# Editing a nanobody against an RNF19B-like ligase

The target is an E3 ubiquitin-protein ligase RNF19B-like protein from Cypriniformes, possibly a single domain of it.

Target sequence: MSETMKKFTPRDKGIKLVSKPNDFDKYDDEPDVLRAVLSCGHITDPETLTNCCQTQLDRGQTEFKCPVCEETWPYDEVRKLAKLTLDEKSSFEEKLGTNTVKNLVDFRVVSTFLPCRSNKH

Starting nanobody, numbered sequentially rather than by an antibody scheme: EVQLVESGGGLVQAGGSLRLSCAASGRTSSLDTVGWFRQAPGKERTFVARINLEFNSIYYADSVKGRFTISRDNAKNTVYLQMNSLKPEDTAIYYCAADLKENTEGSFDYWGQGTQVTVSS

Folding the sequences together gives this model.
């Protein structure tokens, strides 16, 4: 059987691995599957984390947040726990950069039209 | 209480593309997860892809990852399966299935009647 999906093994270092169900997908609950505990305490697998974070990037976010508890996931954590491939790393970093530039442009526009100390309108 | 209607099936040559739609009606605000399944003649029905409508978590079977994309519209009443690089082994009846938020057991209780996809070599 060919394995095309990313998964954890006991050889994955620096990750808290458990055999608990996925908190983001109630159908992912096989007891023999290793899953990671995120910094927020929720449990995920590499593919679910990849897709969740990709969705956040596509919506213009500049940081990754847990959709359940709103805690921020550092990119270093996402890269490791999602087991991002080389292509995925490049795509994520490009989108983070692009989203960051867009947010700075939007911030400058708002600051220009809204004086700090008073609304004169 | 929830009705699912698939459309978009047909005959296509290998390497081609099809887009399946799953239109949901009834109590659609209660939907949690929508999935696609397929059944080839003489074989058991197998999982293809699922999307969680609350968290936007997406999961694909290994056999379709990179070729198929599950998505939804903003109204959350229609879920799509974009099928690219189709192969003869993708020939099957494709079923849309849904699970409700209140279903703690995690089972797809609502099923469409299916749409036939035939991929010729």
């Amino acid at each position: 059987m060919s394995e095309t999906m990313k998964k954890f093994t006991p050889r994955d270092k620096g990750i808290k691995l458990v055999s608990k169900p996925n908190d983001f997908d109630k159908y992912d609950d096989e007891p023999d599957v290793l899953r990671a505990v995120l910094s927020c305490g929720h449990i995920t697998d590499p593919e679910t984390l990849t897709n969740c974070c990709q969705t956040q990037l596509d919506r213009g976010q500049t940081e990754f947040k847990c959709p359940v508890c709103e805690e921020t996931w550092p990119y270093d954590e996402v890269r490791k726990l999602a087991k991002l491939t080389l292509d995925e790393k490049s795509s994520f970093e490009e989108k983070l950069g692009t989203n960051t530039v867009k947010n700075l442009v939007d911030f400058r526009v708002v600051s220009t039209f809204l004086p700090c100390r008073s609304n004169k309108h | 209480e929830v009705q699912l209607v698939e459309s978009g099936g047909g005959l296509v040559q290998a390497g081609g593309s099809l887009r399946l739609s799953c239109a949901a009606s009834g109590r659609t605000s209660s939907l949690d997860t929508v999935g696609w399944f397929r059944q080839a003649p003489g074989k058991e029905r197998t999982f293809v892809a699922r999307i969680n409508l609350e968290f936007n978590s997406i999961y694909y079977a290994d056999s379709v990852k990179g070729r198929f994309t599950i998505s939804r519209d903003n109204a959350k009443n229609t879920v799509y399966l974009q099928m690219n690089s189709l192969k003869p082994e993708d020939t099957a009846i494709y079923y849309c299935a849904a699970d409700l938020k209140e279903n703690t057991e995690g089972s797809f209780d609502y099923w469409g009647q299916g749409t036939q996809v035939t991929v010729s070599s």

All structures and binding outcomes here are computed, and none is measured.

## The CDR2 and CDR1 loops

Problem: The starting design is the first parent. Its CDR2 residue Asn56 only grazes the target's Thr55. Does N56S help or hurt predicted binding?

Solution: Neither, so the parent stays. Ser56 hydrogen bonds to Thr55 and rests against the target's Asn51, bonding to it through the backbone. These polar contacts may merely replace bonds to water.

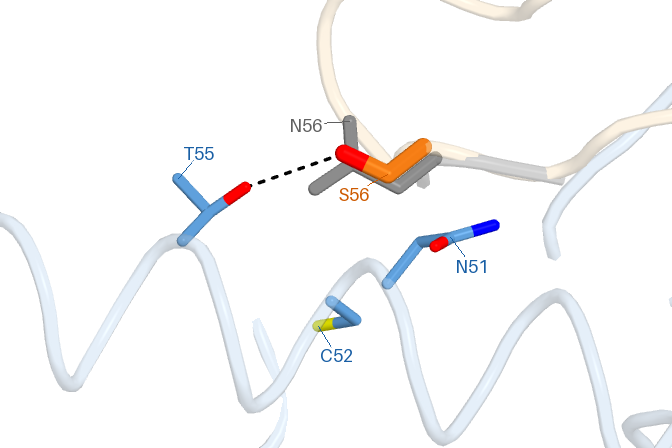
N56S near the target's Asn51 and Thr55, with the old binder laid onto the new pose, the old side chain gray, the new one orange and target residues blue. Throughout, dashed lines are the polar contacts of just the one model drawn; the text counts only contacts that most of the models share.

Problem: Asp32, in the binder's CDR1, forms a salt bridge with the target's Lys26. Indicate whether D32S raises, lowers or preserves predicted binding.

Solution: It preserves it, and the parent is unchanged. Ser32 hardly reaches Lys26, which suggests that the bridge contributes little.

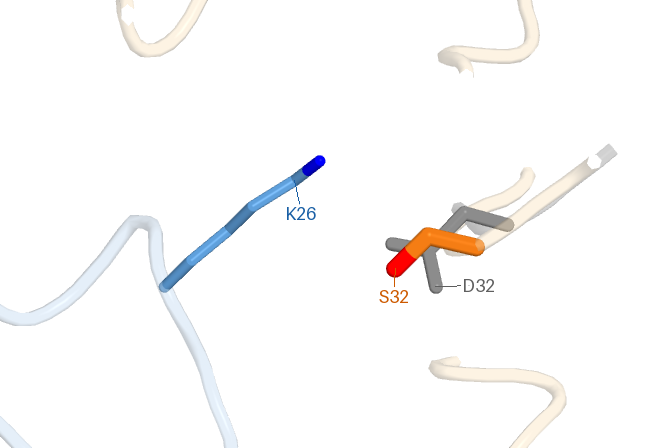
D32S beside the target's Lys26.

Problem: The binder's Ser57, in CDR2, hydrogen bonds to the backbone of the target's Phe24 and lies against its Thr48. Suppose S57D were introduced. What would happen to binding?

Solution: It is predicted to weaken, so Ser57 stays. The variant cannot be placed reliably on the target, but a charge may be costly to bury here.

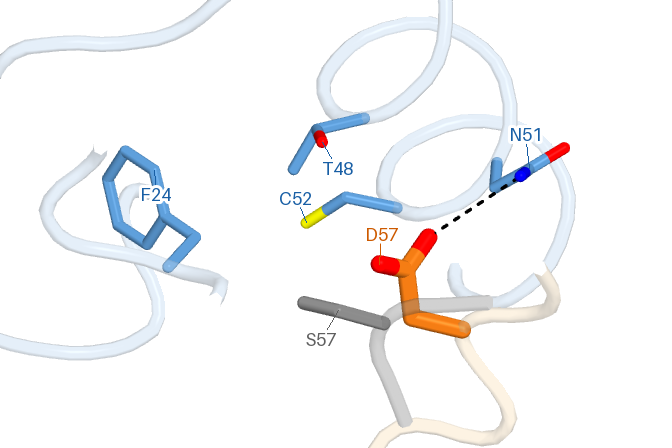
S57D with the target's Phe24, Thr48, Asn51 and Cys52.

## The CDR3 loop

Problem: The binder's Gly106 brushes the target's Lys26 and Tyr27. Which better describes the modelled G106K variant: a stronger binder than the parent, or a weaker one?

Solution: A stronger one, and it becomes the parent. Lys106 lies along the target's Tyr27 and Asp29, forming a salt bridge with the latter. It probably supplies both surface and complementary charge where glycine has no side chain. Elsewhere, the binder's Lys65 meets the target's Met5, and the binder's Asp32 loses its bridge.

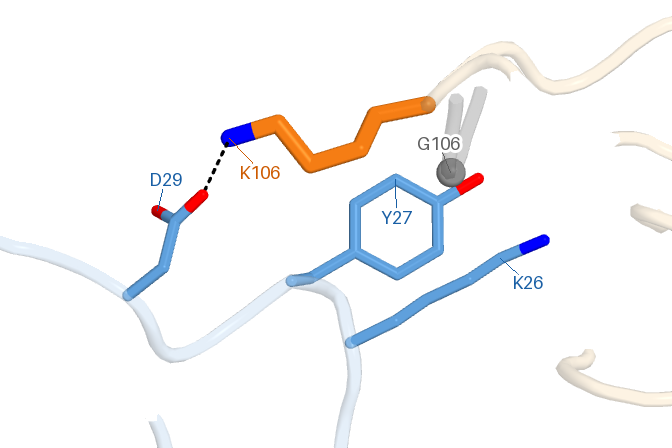
G106K with the target's Lys26, Tyr27 and Asp29.

Problem: Suppose someone swapped in K106R, replacing that lysine against the target's Tyr27 and Asp29. Would that be an upgrade?

Solution: No, a predicted downgrade, so Lys106 remains. Arginine keeps the same packing and salt bridge, so the contacts do not explain the loss.

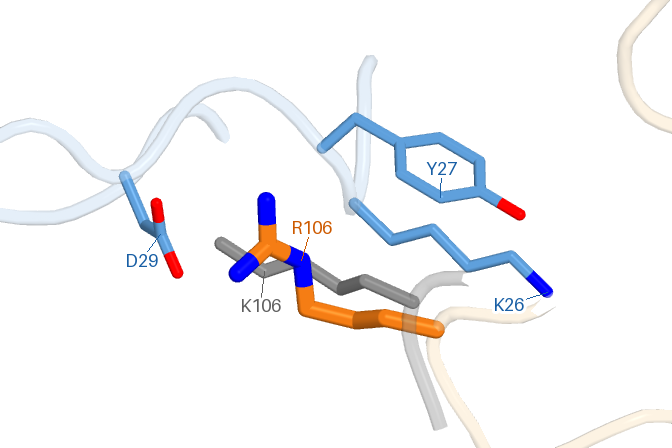
K106R with the target's Lys26, Tyr27 and Asp29.

## Back to CDR2 and CDR1

Problem: The binder's Ser57 still touches the target's Phe24 backbone and Thr48. Hypothetically, would S57R make binding worse or better?

Solution: Worse, by prediction, and the edit is dropped. Yet Arg57 forms salt bridges with the target's Asp25, Asp28 and Asp45 and hydrogen bonds to Thr48. With aspartate also losing, this position may tolerate charge poorly, however attractive the contacts look.

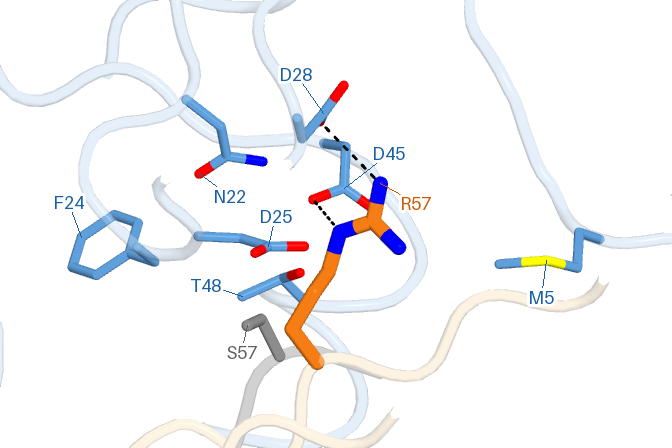
S57R among the target's Asp25, Asp28, Asp45 and Thr48.

Problem: Arg50, in the binder's CDR2, forms a salt bridge with the target's Asp25 and leans on its Tyr27. Does R50N help or hurt?

Solution: It hurts predicted binding badly and is discarded. No dependable placement emerges. Asparagine is short and neutral, so it probably cannot replace either contact.

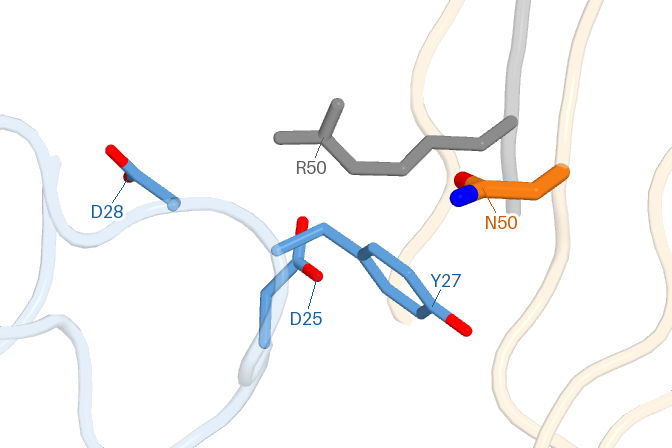
R50N with the target's Asp25, Tyr27 and Asp28.

Problem: The binder's Asn52, also in CDR2, skims the target's Phe24. Indicate whether N52F raises, lowers or preserves predicted binding.

Solution: It lowers it sharply, so Asn52 stays. The complex becomes too uncertain to read. Perhaps a residue making little contact still has no room for a ring.

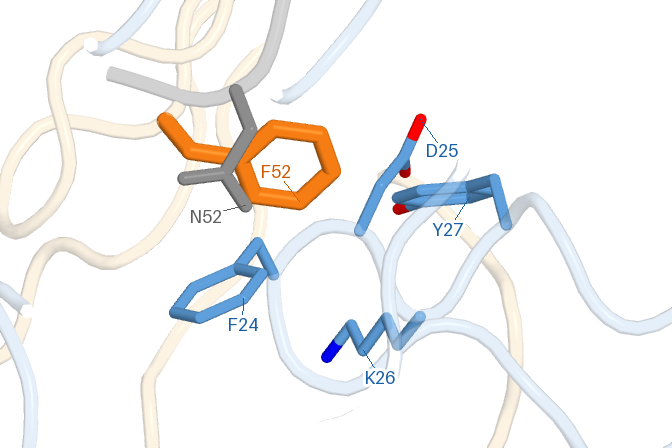
N52F beside the target's Phe24, Asp25, Lys26 and Tyr27.

Problem: In this parent, the binder's Asp32 only grazes the target's Lys26. Suppose D32Q were introduced. What would happen to binding?

Solution: Little change is predicted, and the parent stays. Gln32 is similarly aloof, although the binder's Glu105 gains a backbone hydrogen bond to Lys26. As with serine, the charge at position 32 seems dispensable.

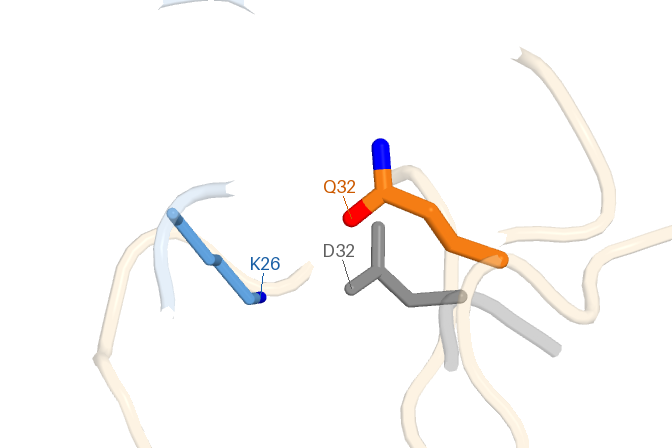
D32Q beside the target's Lys26.

Problem: S57I removes the binder's serine hydroxyl from beside the target's Phe24 backbone and Thr48. Is the modelled variant a stronger binder than the parent, or a weaker one?

Solution: A stronger one, and it becomes the parent, retaining G106K. The binder shifts, and Ile57 settles on the target's Cys52. The binder's Asn56 trades a side-chain hydrogen bond to the target's Thr55 for a backbone one, its Ile58 gains a backbone bond to the target's Asn51, and its Asp32 bridge returns. The binder's Lys65 leaves the target's Met5, and its Arg72 moves away from the like-charged target Arg59. Isoleucine's particular shape may seat CDR2 better against this helix.

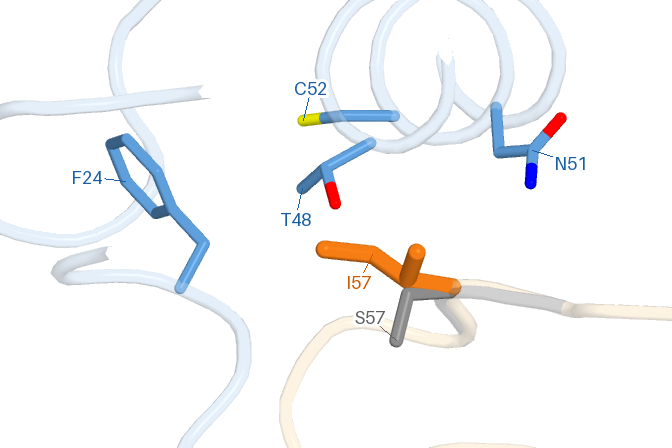
S57I with the target's Phe24, Thr48, Asn51 and Cys52, the old binder laid onto the new pose.

## Facing the target's Asp25 to Tyr27 loop

Problem: The binder's Arg50 still pairs with the target's Asp25 and rests on Tyr27. Would swapping in R50Y be an upgrade?

Solution: No, a large predicted downgrade, and it is not kept. Tyr50 retains the Tyr27 packing and hydrogen bonds to Asp25, while the binder's Ile57 picks up the target's Phe24. A neutral hydrogen bond apparently cannot substitute for the salt bridge.

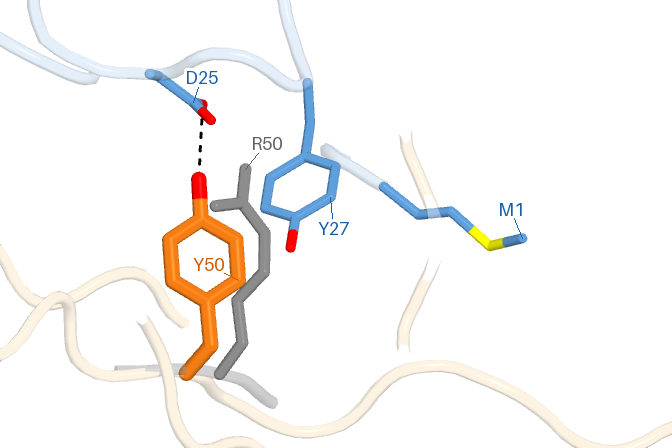
R50Y with the target's Asp25 and Tyr27.

Problem: Asp99, in the binder's CDR3, forms a salt bridge with the target's Lys26 and a hydrogen bond with its Tyr27. Would D99N make binding worse or better?

Solution: Worse in the prediction, so Asp99 stays. Asn99 scarcely contacts either partner, though the binder's Ile57 again gains the target's Phe24. The two side chains are similar in size, so the lost charge is the likely cause.

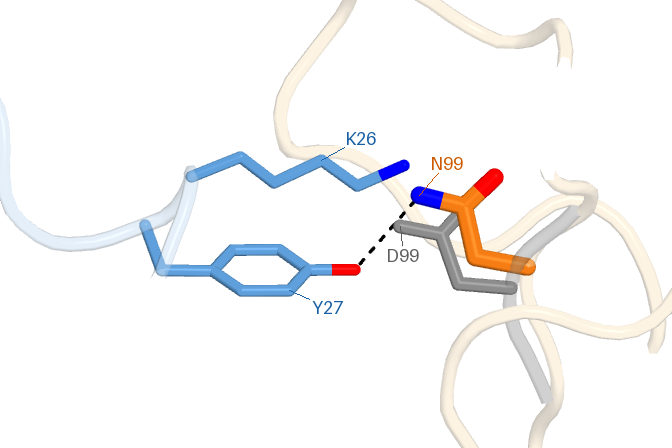
D99N with the target's Lys26 and Tyr27.

Problem: Tyr59, in the binder's CDR2, sits against the target's Asp25, Glu47 and Thr48, hydrogen bonding to the last. Does Y59K help or hurt?

Solution: It hurts greatly in the model and is dropped. Lys59 finds a salt bridge with the target's Asp45, but the ring's contacts vanish, as does the backbone bond from the binder's Asn56 to the target's Thr55. Broad packing seems to outweigh a charge pair here.

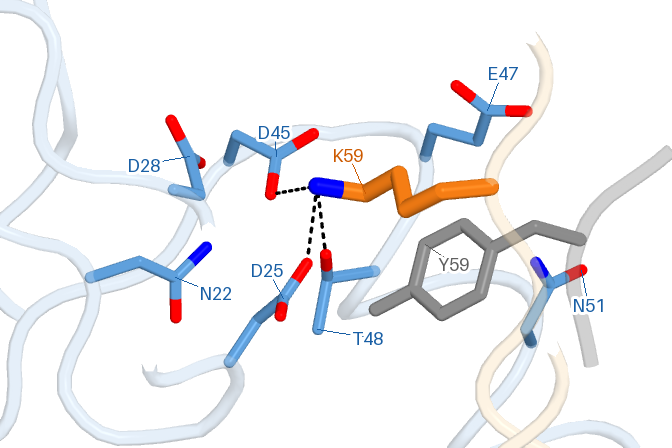
Y59K with the target's Asp25, Asp45, Glu47 and Thr48.

Problem: R50E reverses the charge of the binder residue contacting the target's Asp25 and Tyr27. Indicate whether it raises, lowers or preserves predicted binding.

Solution: It lowers it steeply, and the parent stands. There is no trustworthy complex to inspect, but glutamate would be expected to repel Asp25.

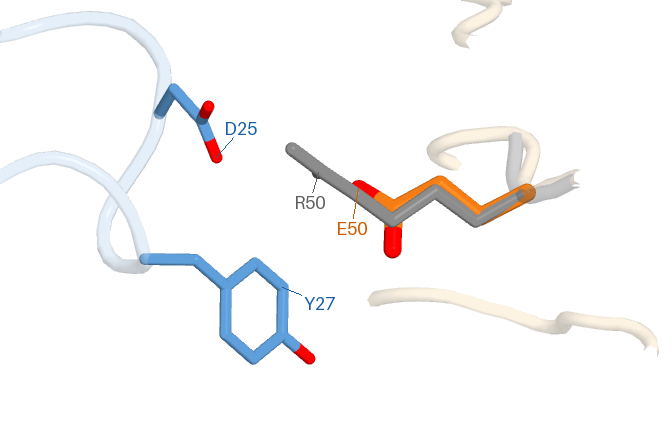
R50E with the target's Asp25 and Tyr27, the variant laid onto the earlier design's pose.

## Along CDR2

Problem: The binder's Ile57 rests on the target's Cys52. Suppose I57L were introduced. What would happen to binding?

Solution: It is predicted to weaken greatly, so Ile57 stays. Leu57 touches both Cys52 and the target's Phe24, so contacts alone do not explain this. Isoleucine branches nearer the backbone, and that shape may matter more than hydrophobicity.

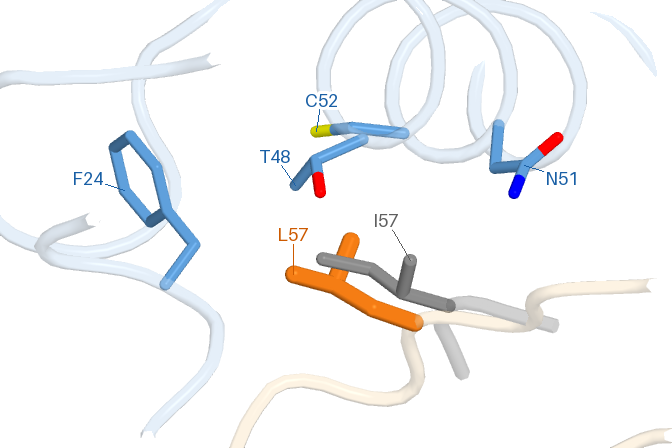
I57L with the target's Phe24, Thr48, Asn51 and Cys52.

Problem: R50A trims the binder's arginine, which meets the target's Asp25 and Tyr27, to a methyl group. Is the modelled variant stronger than the parent, or weaker?

Solution: Much weaker, with no convincing placement, so Arg50 remains. Every replacement tried here removes the positive charge, which points to the Asp25 bridge as an anchor.

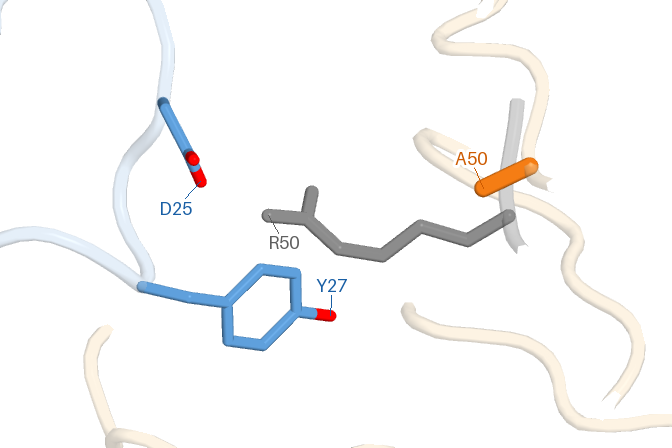
R50A with the target's Asp25 and Tyr27.

Problem: The binder's Phe55 covers the target's Pro67 and Val68. Suppose someone swapped in F55V. Would that be an upgrade?

Solution: No, a major predicted downgrade, and it is set aside. Val55 reaches only Pro67 and is probably too small to cover this hydrophobic patch.

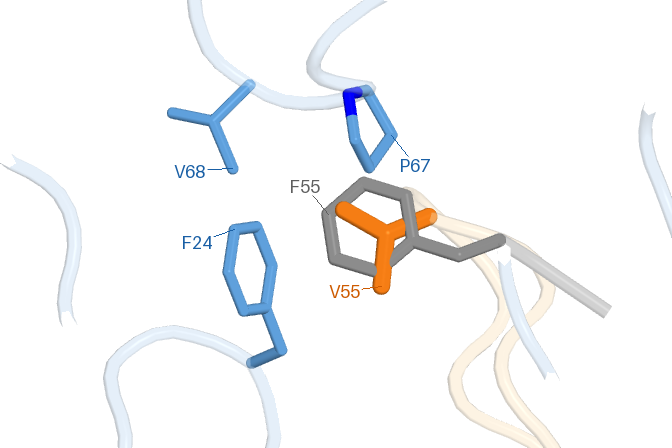
F55V with the target's Phe24, Pro67 and Val68.

Problem: The binder's Asn56 makes a backbone hydrogen bond to the target's Thr55. Hypothetically, would N56D make binding worse or better?

Solution: Far better, by prediction, and the edit is kept. Asp56 preserves that bond and adds a salt bridge with the target's Arg59, while the binder's Thr33 gains a hydrogen bond to the target's Tyr27. Neutral serine made no clear difference in an earlier parent, so the negative charge is the likely source of the gain.

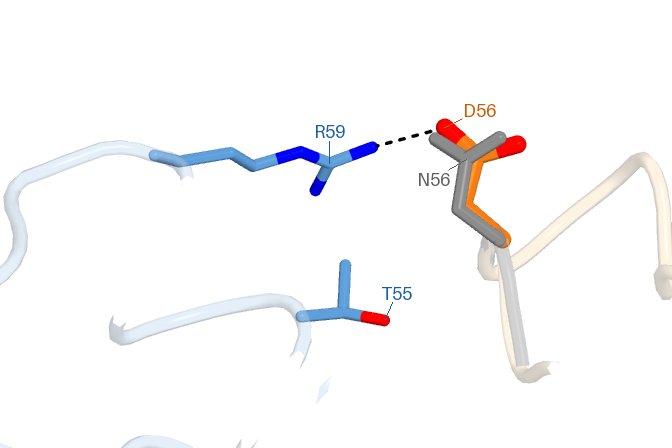
N56D with the target's Thr55 and Arg59.

## The whole interface

The best design carries G106K, S57I and N56D. It is predicted to bind far better than the start, with a confidently modelled interface.

Final sequence: EVQLVESGGGLVQAGGSLRLSCAASGRTSSLDTVGWFRQAPGKERTFVARINLEFDIIYYADSVKGRFTISRDNAKNTVYLQMNSLKPEDTAIYYCAADLKENTEKSFDYWGQGTQVTVSS

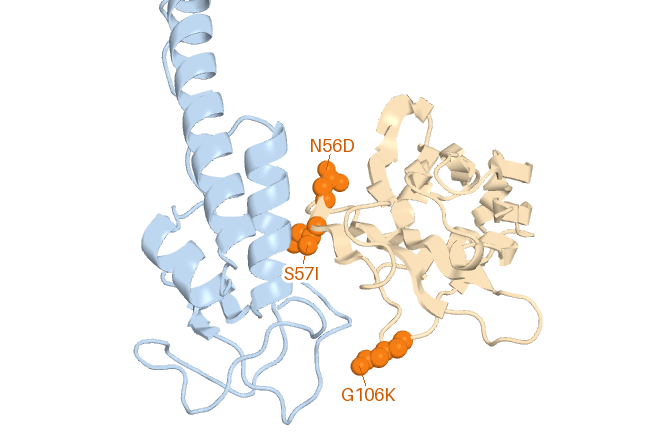
The final complex, with the target pale blue, the binder pale orange and side chains that differ from the start as orange spheres.

Along the target's loop, the predictions favor matched charges: the binder's Arg50 against Asp25, its Asp99 against Lys26, and its Lys106 against Asp29 and, in the final model, Glu30. The binder's Thr33, Arg50 and Phe108 rest against the target's Tyr27, while binder position 32 tolerates neutral polar residues.

Along the target's helix, they favor the binder's Asp56 facing Arg59, its Ile57 on Asn51 and Cys52, and its Tyr59 over Glu47 and Thr48. The binder's Phe55 supplies a large hydrophobic ring for the target's Phe24, Pro67 and Val68.

In the binder, the predictions argue against losing the charge at 50 or 99, replacing the rings at 55 or 59, putting a ring at 52, or placing a charge at 57. Even close substitutes, leucine at 57 and arginine at 106, are disfavored.